The target is a helix-turn-helix domain protein from Micrococcales.

Target sequence: MVYQSSAAPHRPLSEPELDAVFGALAHPVRRAVLHEVASPDRPEAMTELAERLDLSPQALNKHLTTLERARLITRVKQGRATSAQANPEVLDSTRDWIVAMTDYWNTQLDSLQQYIESLHRKNEEGRN

Starting minibinder sequence: DDDEEDKDLEKFVKRLLKRFKSIIKKRLKKILKNLDKKTAKKIEDAFLKNFDKFAKKILKRMKKN

Predicted complex (target, then binder):
């Protein structure tokens, strides 16, 4: 029985969405921001996040805006404070794309291996 | 600033694709280890050429916007 439909409901990223994700991740500061925001002890406030990363508020906001446009983070207002948190759906979809690409090439390698093994089997049989 | 970000994206994706190519090449060498060297090299080169075409399409698309 096939159980594919219930195991991983993540929708695939479109090509523009992939471009935005990899564009946001290409900058080392943005990777550091995302790492902090995705951590279990993530800052509850933007001022703390800026302090941890030694960023001005303007620089942090620019990086958060790029991450938010890529949907890698969301901003949530709680009272007077705004926090940033990682978007698990986009992260999971990015991982799934990497896995799917890997699976495609592994399938091509499996097919090559099976073909080469079949040639050895035919050669053994032809000797007999 | 935009030009610098385009160069950063290209470098980042090129590094990822290069690392993935290295993984593929290691497995190809294992699959082909019992063939004669000339035949193994020919098959390896053809397979990796297909990967290079795939990688080039990804990079070209990212440059276009």

All structures and outcomes here were computed, not measured in an assay.

## Design 1

The predicted interaction between the target and the Phe20Ala variant suffered. Phe20, in the binder's first helix, had rested against target Met101, Thr102 and Trp105, whereas alanine made no lasting contact. Its methyl group was probably too short to reach this largely nonpolar patch, and a new contact between binder Leu35 and target Ile116 did not compensate. The starting design remained the baseline.

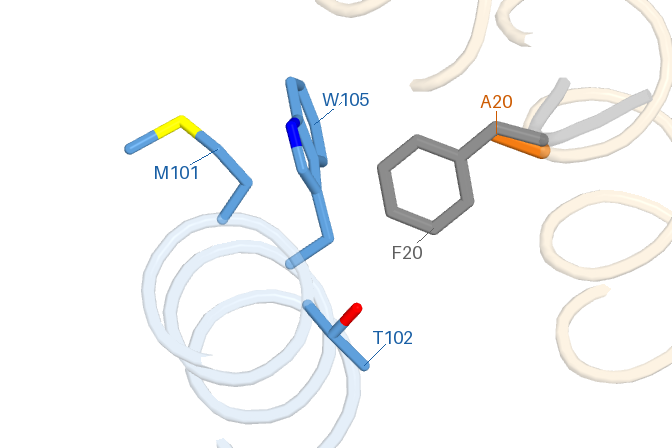
Phe20Ala, with the old side chain in gray, the new one in orange, and target Met101, Thr102 and Trp105 in blue. Only one of the repeated predictions is pictured each time, with dashes for its possible hydrogen bonds; the description keeps to bonds found in a majority of the models.

## Design 2

Modelling indicated that Phe20Leu/Arg27Met/Leu28Phe/Ile31Trp greatly weakened the interface, leaving no reliable binding pose. Binder Arg27, Leu28 and Ile31 had all met target Leu109, and Arg27 had also formed a salt bridge with target Asp110 and a hydrogen bond to Gln113. Methionine cannot replace those polar links, and two new aromatic rings may have crowded the site, but no replacement could be blamed individually. None was kept.

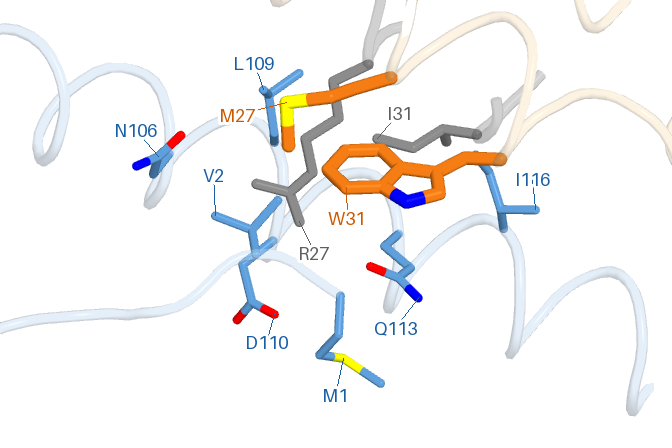
Ile31Trp and Arg27Met near target Asn106, Leu109, Asp110, Gln113 and Ile116.

## Design 3

The Phe54Met variant was about the same as the baseline in predicted binding. Phe54, in the binder's second helix, had touched target Met101 and Trp105. Methionine kept only Trp105, and binder Met62 lost its contact with target Phe22. A flexible nonpolar chain apparently stood in adequately for the ring, but the baseline stayed as it was.

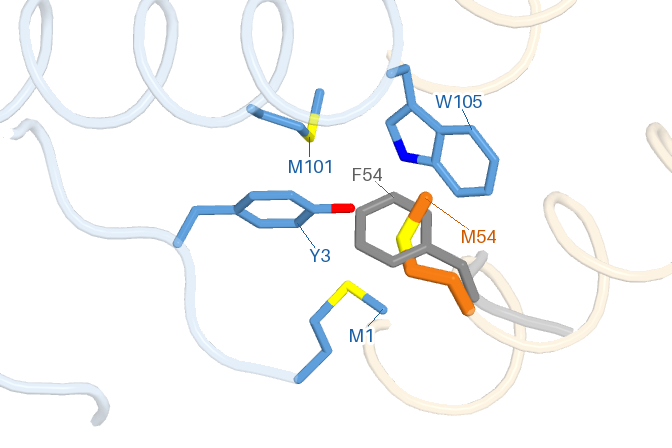
Phe54Met beside target Met101 and Trp105.

## Design 4

With Ile31Arg, the computed interaction with the target worsened. Binder Ile31 had nestled against target Leu109, Leu112 and Gln113. Arginine lost Leu112 but hydrogen-bonded to the Leu109 backbone and paired with target Asp110, while binder Arg27 lost its links to Asp110 and Gln113. The new salt bridge thus seemed merely to displace an existing one, at the cost of nonpolar packing. Isoleucine was retained.

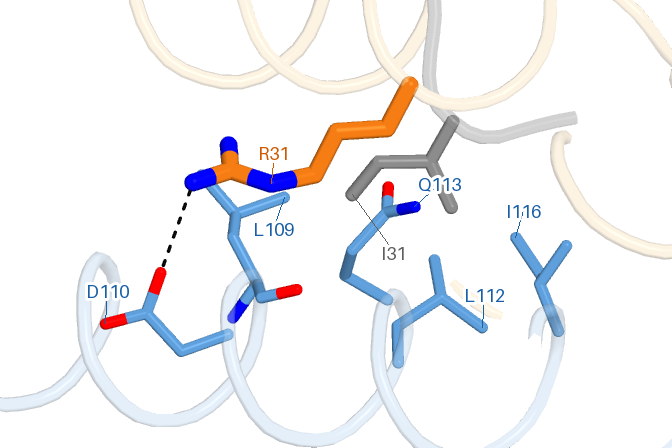
Ile31Arg among target Leu109, Asp110, Leu112, Gln113 and Ile116.

## Design 5

Asp8Met was predicted to strengthen the interface. Asp8, early in the binder's first helix, had only grazed target Ala26 and His27, while methionine settled against both. A longer, uncharged side chain probably covered this surface without the cost of stripping water from a carboxylate. This design became the baseline.

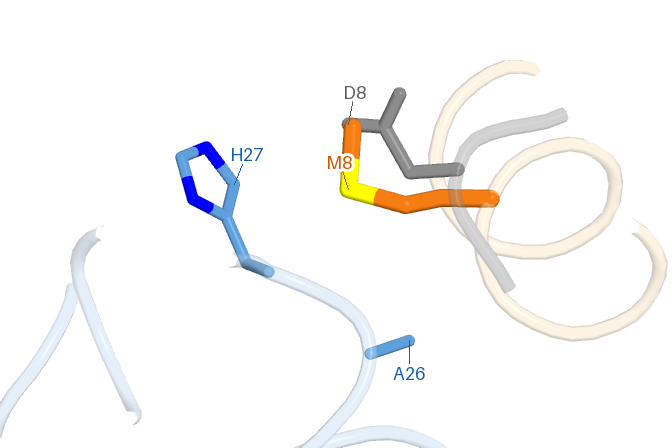
Asp8Met next to target Ala26 and His27.

## Design 6

The Leu9Glu/Leu16Tyr/Leu32Val/Asn34Ser variant was a weaker predicted binder than the baseline. Binder Glu9 kept leucine's contact with target Phe22 but brought a negative charge close to target Asp19. Binder residue 16 switched from target Phe22 to Met101, residue 32 still only brushed target Ile116, and binder Ser34 gained a hydrogen bond to target His120. Charge repulsion and poorer coverage of Phe22 were plausible causes, though neither was tested alone. The set was dropped.

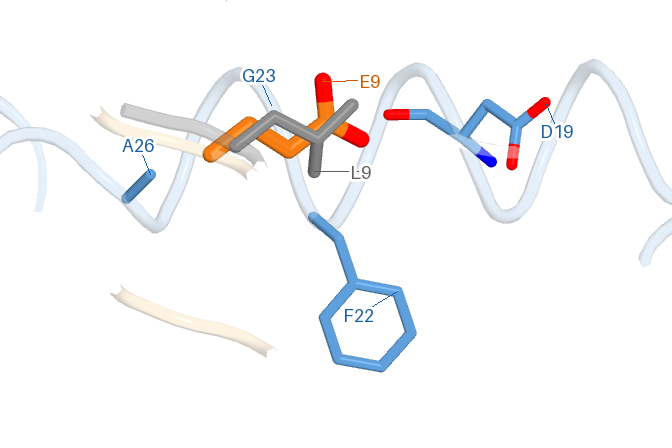
Leu9Glu with target Asp19, Phe22, Gly23 and Ala26.

## Design 7

The modelled interaction between the target and the Leu9Tyr/Phe20Ala/Ile31Val/Leu32Phe variant suffered badly, and the binder could not be placed with confidence. Phe20Ala had already been unfavorable alone. Shortening binder Ile31, which had touched target Leu109, Leu112, Gln113 and Ile116, may have added to the damage, as may the larger rings at binder positions 9 and 32. The baseline was unchanged.

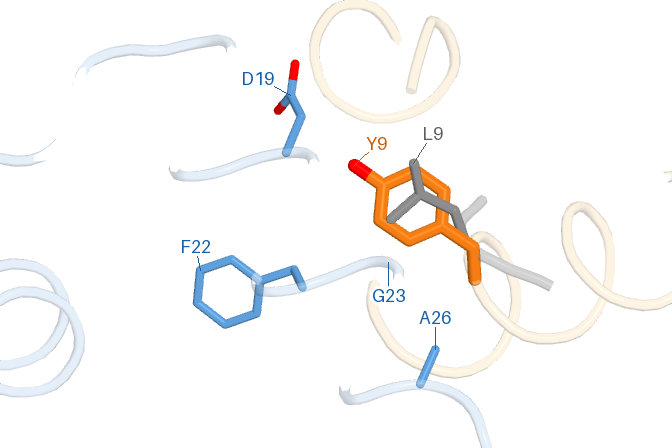
Leu9Tyr with target Asp19, Phe22, Gly23 and Ala26.

## Design 8

According to the prediction, Ile24Thr/Arg27Lys/Phe51Tyr weakened the interface sharply. Binder Thr24 kept target Leu109 but lost Trp105, which binder residue 51 still touched as tyrosine. Binder Lys27 hydrogen-bonded to target Asn106 and gave up arginine's links to Asp110 and Gln113. This suggested that arginine's reach and branched tip mattered beyond its charge, although the lost packing at position 24 could also have contributed. All three replacements were discarded.

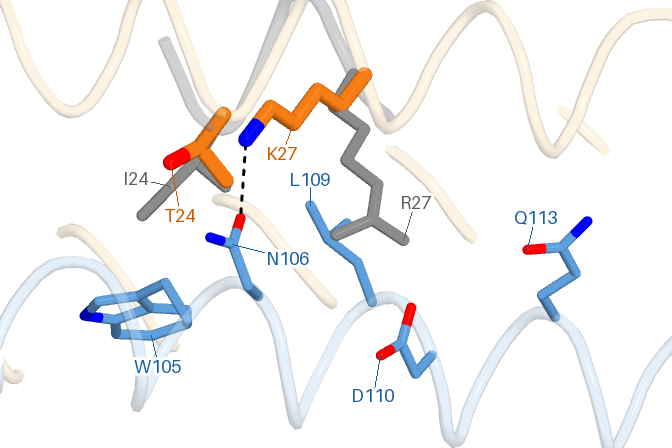
Arg27Lys and Ile24Thr facing target Trp105, Asn106, Leu109, Asp110 and Gln113.

## Design 9

The Phe12Leu/Leu17Phe/Phe54Tyr variant was expected to bind more strongly than the baseline. Binder Leu17 had made no consistent contact, but phenylalanine reached target Met101. Binder Leu12 kept target Leu25 and Ala26 while losing Arg31, and binder Tyr54 preserved the contacts with target Met101 and Trp105. Aromatic rings pack well against methionine, making Phe17 a plausible contributor, but its effect was not isolated. All three joined Met8 in the new baseline.

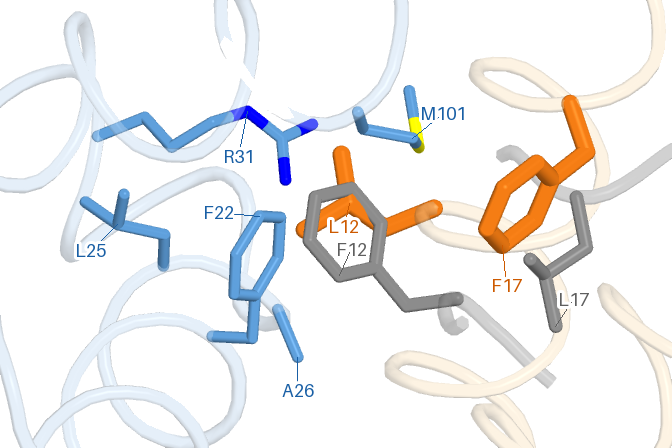
Phe12Leu and Leu17Phe with target Phe22, Leu25, Ala26, Arg31 and Met101.

## Design 10

For Phe20Asn/Phe47Tyr/Met62His, the predicted interaction deteriorated severely, and no dependable pose emerged. In the baseline, binder Phe20 and Phe47 had both met target Trp105, and binder Met62 had lain against target Leu18, Asp19 and Phe22. Each replacement added polarity at a largely hydrophobic contact, where burying it was probably costly. None was carried forward.

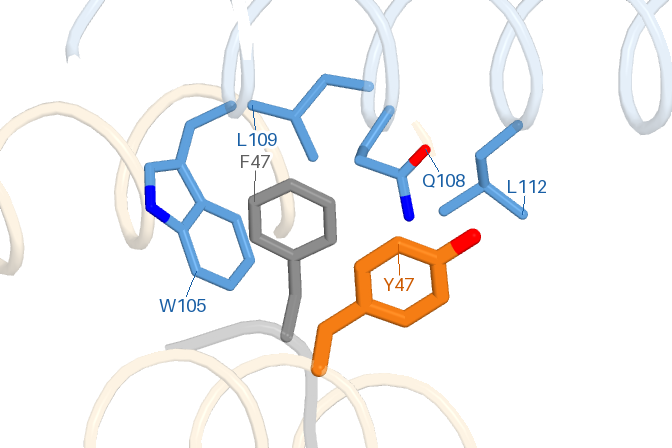
Phe47Tyr beside target Trp105, Gln108, Leu109 and Leu112.

## Design 11

In the model, Leu12Phe/Phe20Glu/Arg27Glu/Arg61Lys weakened the interface. Binder Phe12 added contacts with target Phe22 and Arg31, but binder Glu20 lost target Met101 and only skimmed Thr102 and Trp105. Reversing the charge at binder position 27 removed the links to target Asp110 and Gln113, and binder Lys61 paired with target Glu15 but no longer Asp19. These losses presumably outweighed any added packing, and the baseline stood.

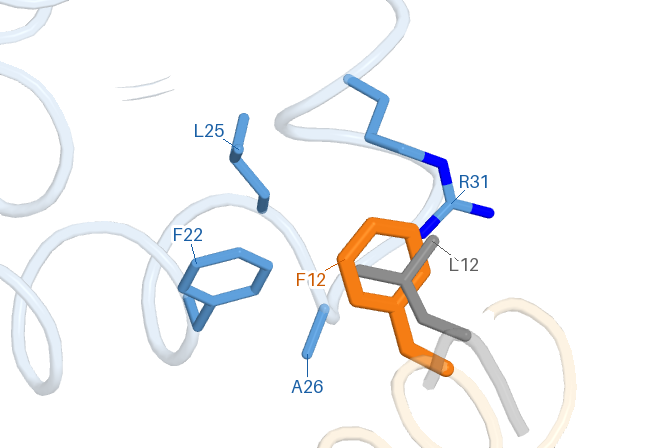
Leu12Phe near target Phe22, Leu25, Ala26 and Arg31.

## Design 12

The Leu9Asn/Arg27Thr/Leu28Val/Asn50Val variant was computed to be a far weaker binder, with no trustworthy pose. Binder Leu9 had covered target Phe22 and Ala26, and binder Arg27 and Leu28 had met target Leu109, whereas binder Asn50 had hardly touched target Trp105. Shorter or more polar side chains may have loosened two separate patches at once. The variant was set aside.

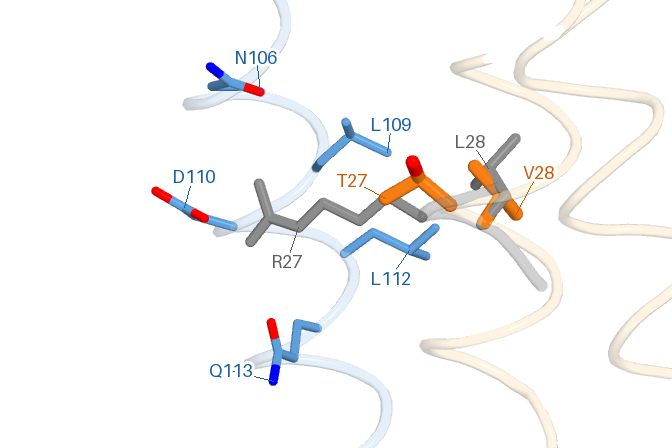
Arg27Thr and Leu28Val, overlaid on the earlier design's pose, with target Asn106, Leu109, Asp110, Leu112 and Gln113.

## Design 13

The predicted interaction between the target and the Asp3Glu/Val13Leu/Lys18Gly/Phe20Leu variant benefited. Binder Leu13 packed against target Phe22, which valine had scarcely reached. Binder Leu20 kept target Met101 but lost Thr102 and Trp105, while binder Leu16 gained a contact with Met101. Binder positions 3 and 18 had no stable contacts before or after, so any effect of theirs went unexplained. Better packing around target Phe22 and Met101 may have offset the lost ring. All four entered the baseline, including Phe20Leu, which had been rejected in different company in design 2.

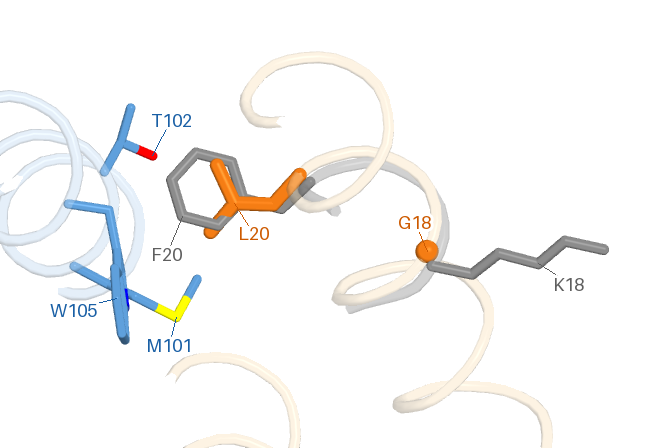
Phe20Leu and Lys18Gly, shown with target Met101, Thr102 and Trp105.

## Design 14

Modelling indicated that Leu9Phe weakened the interface. The ring kept leucine's contacts with target Phe22 and Ala26 and added Gly23, while binder Leu12 gained target Ala26 and binder Met62 gained target Trp97. The contacts did not explain the decline: touching more of the target was no guarantee of a better prediction. Leucine stayed.

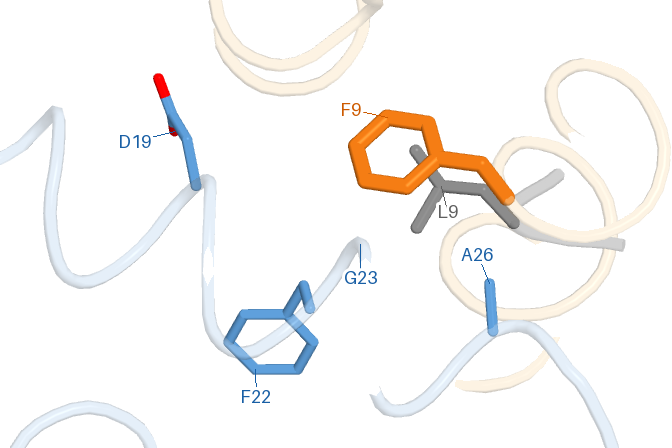
Leu9Phe with target Asp19, Phe22, Gly23 and Ala26.

## Design 15

The Glu5Tyr/Met8Ile/Leu12Tyr/Ile31Val variant was a much weaker predicted binder than the baseline, and its placement was uncertain. Tyrosine could not maintain binder Glu5's salt bridge with target Arg30, and binder Met8 and Leu12 had together covered target Leu25, Ala26 and His27. As in design 7, Ile31Val may have thinned the packing around target Leu112 and Ile116, but it was never tried alone. The baseline was kept.

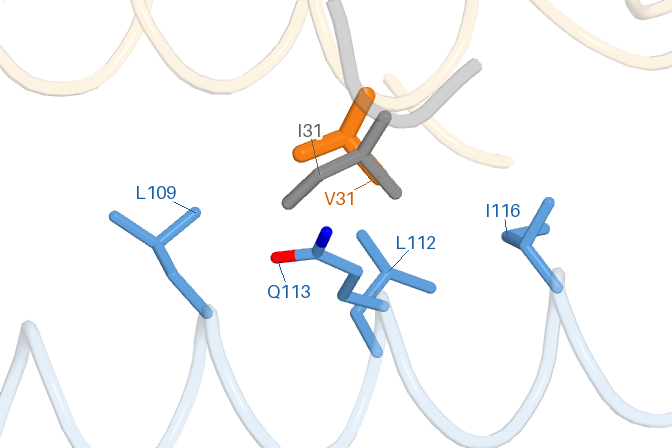
Ile31Val among target Leu109, Leu112, Gln113 and Ile116.

## Design 16

With Phe17Ile/Leu20Lys/Leu32Tyr/Phe47Leu, the modelled interaction suffered heavily, and no convincing pose was found. Binder Phe17 and Leu20 had shared target Met101, binder Leu32 had touched target Ile116, and binder Phe47 had spanned target Trp105, Gln108 and Leu109. Removing two rings and putting a charge at a nonpolar contact could have undermined this surface, though the effects were inseparable. These replacements were not adopted.

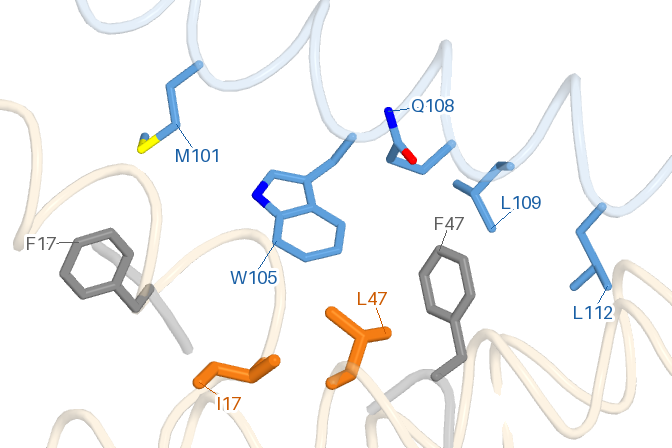
Phe47Leu and Phe17Ile, overlaid on the earlier design's pose, with target Met101, Trp105, Gln108, Leu109 and Leu112.

## What the predictions favored

Design 13 was the best overall, with a confidently modelled interface and far better predicted binding than the start. It carried Asp3Glu/Asp8Met/Phe12Leu/Val13Leu/Leu17Phe/Lys18Gly/Phe20Leu/Phe54Tyr.

Final sequence: DDEEEDKMLEKLLKRLFGRLKSIIKKRLKKILKNLDKKTAKKIEDAFLKNFDKYAKKILKRMKKN

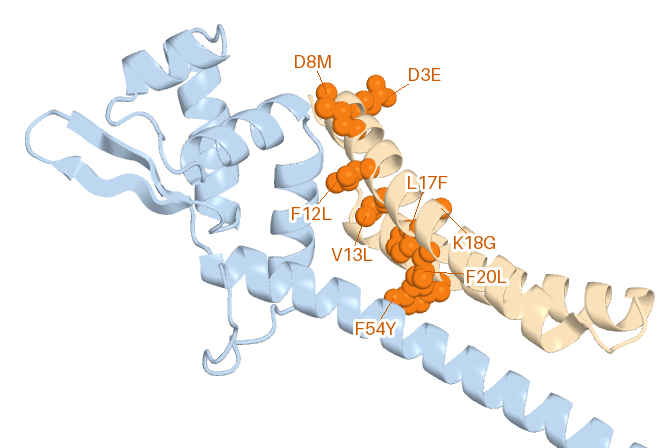
The final complex, with the target in pale blue, the binder in pale orange and side chains that differ from the start as orange spheres.

The predictions favored a long hydrophobic binder face covering two target regions. In one, binder Met8, Leu9, Leu12 and Leu13 covered target Phe22, Leu25, Ala26 and His27; Asp8Met was the only replacement shown to help by itself. In the other, binder Leu16, Phe17 and Leu20 gathered around target Met101, and binder Ile24, Leu28, Ile31, Phe47 and Phe51 followed the target helix from Trp105 to Ile116. Binder position 20 accepted phenylalanine or, alongside other changes, leucine, while position 54 tolerated phenylalanine, methionine or tyrosine.

Charged binder residues complemented this face: Glu5 paired with target Arg30, Arg61 with target Glu15 and Asp19, and Arg27 with target Asp110. Every design that replaced Arg27 fared worse, although each carried other changes. The predictions therefore favored keeping these pairs, and avoiding alanine or polar residues at binder position 20, arginine in place of Ile31, and aromatic or polar substitutes for Leu9.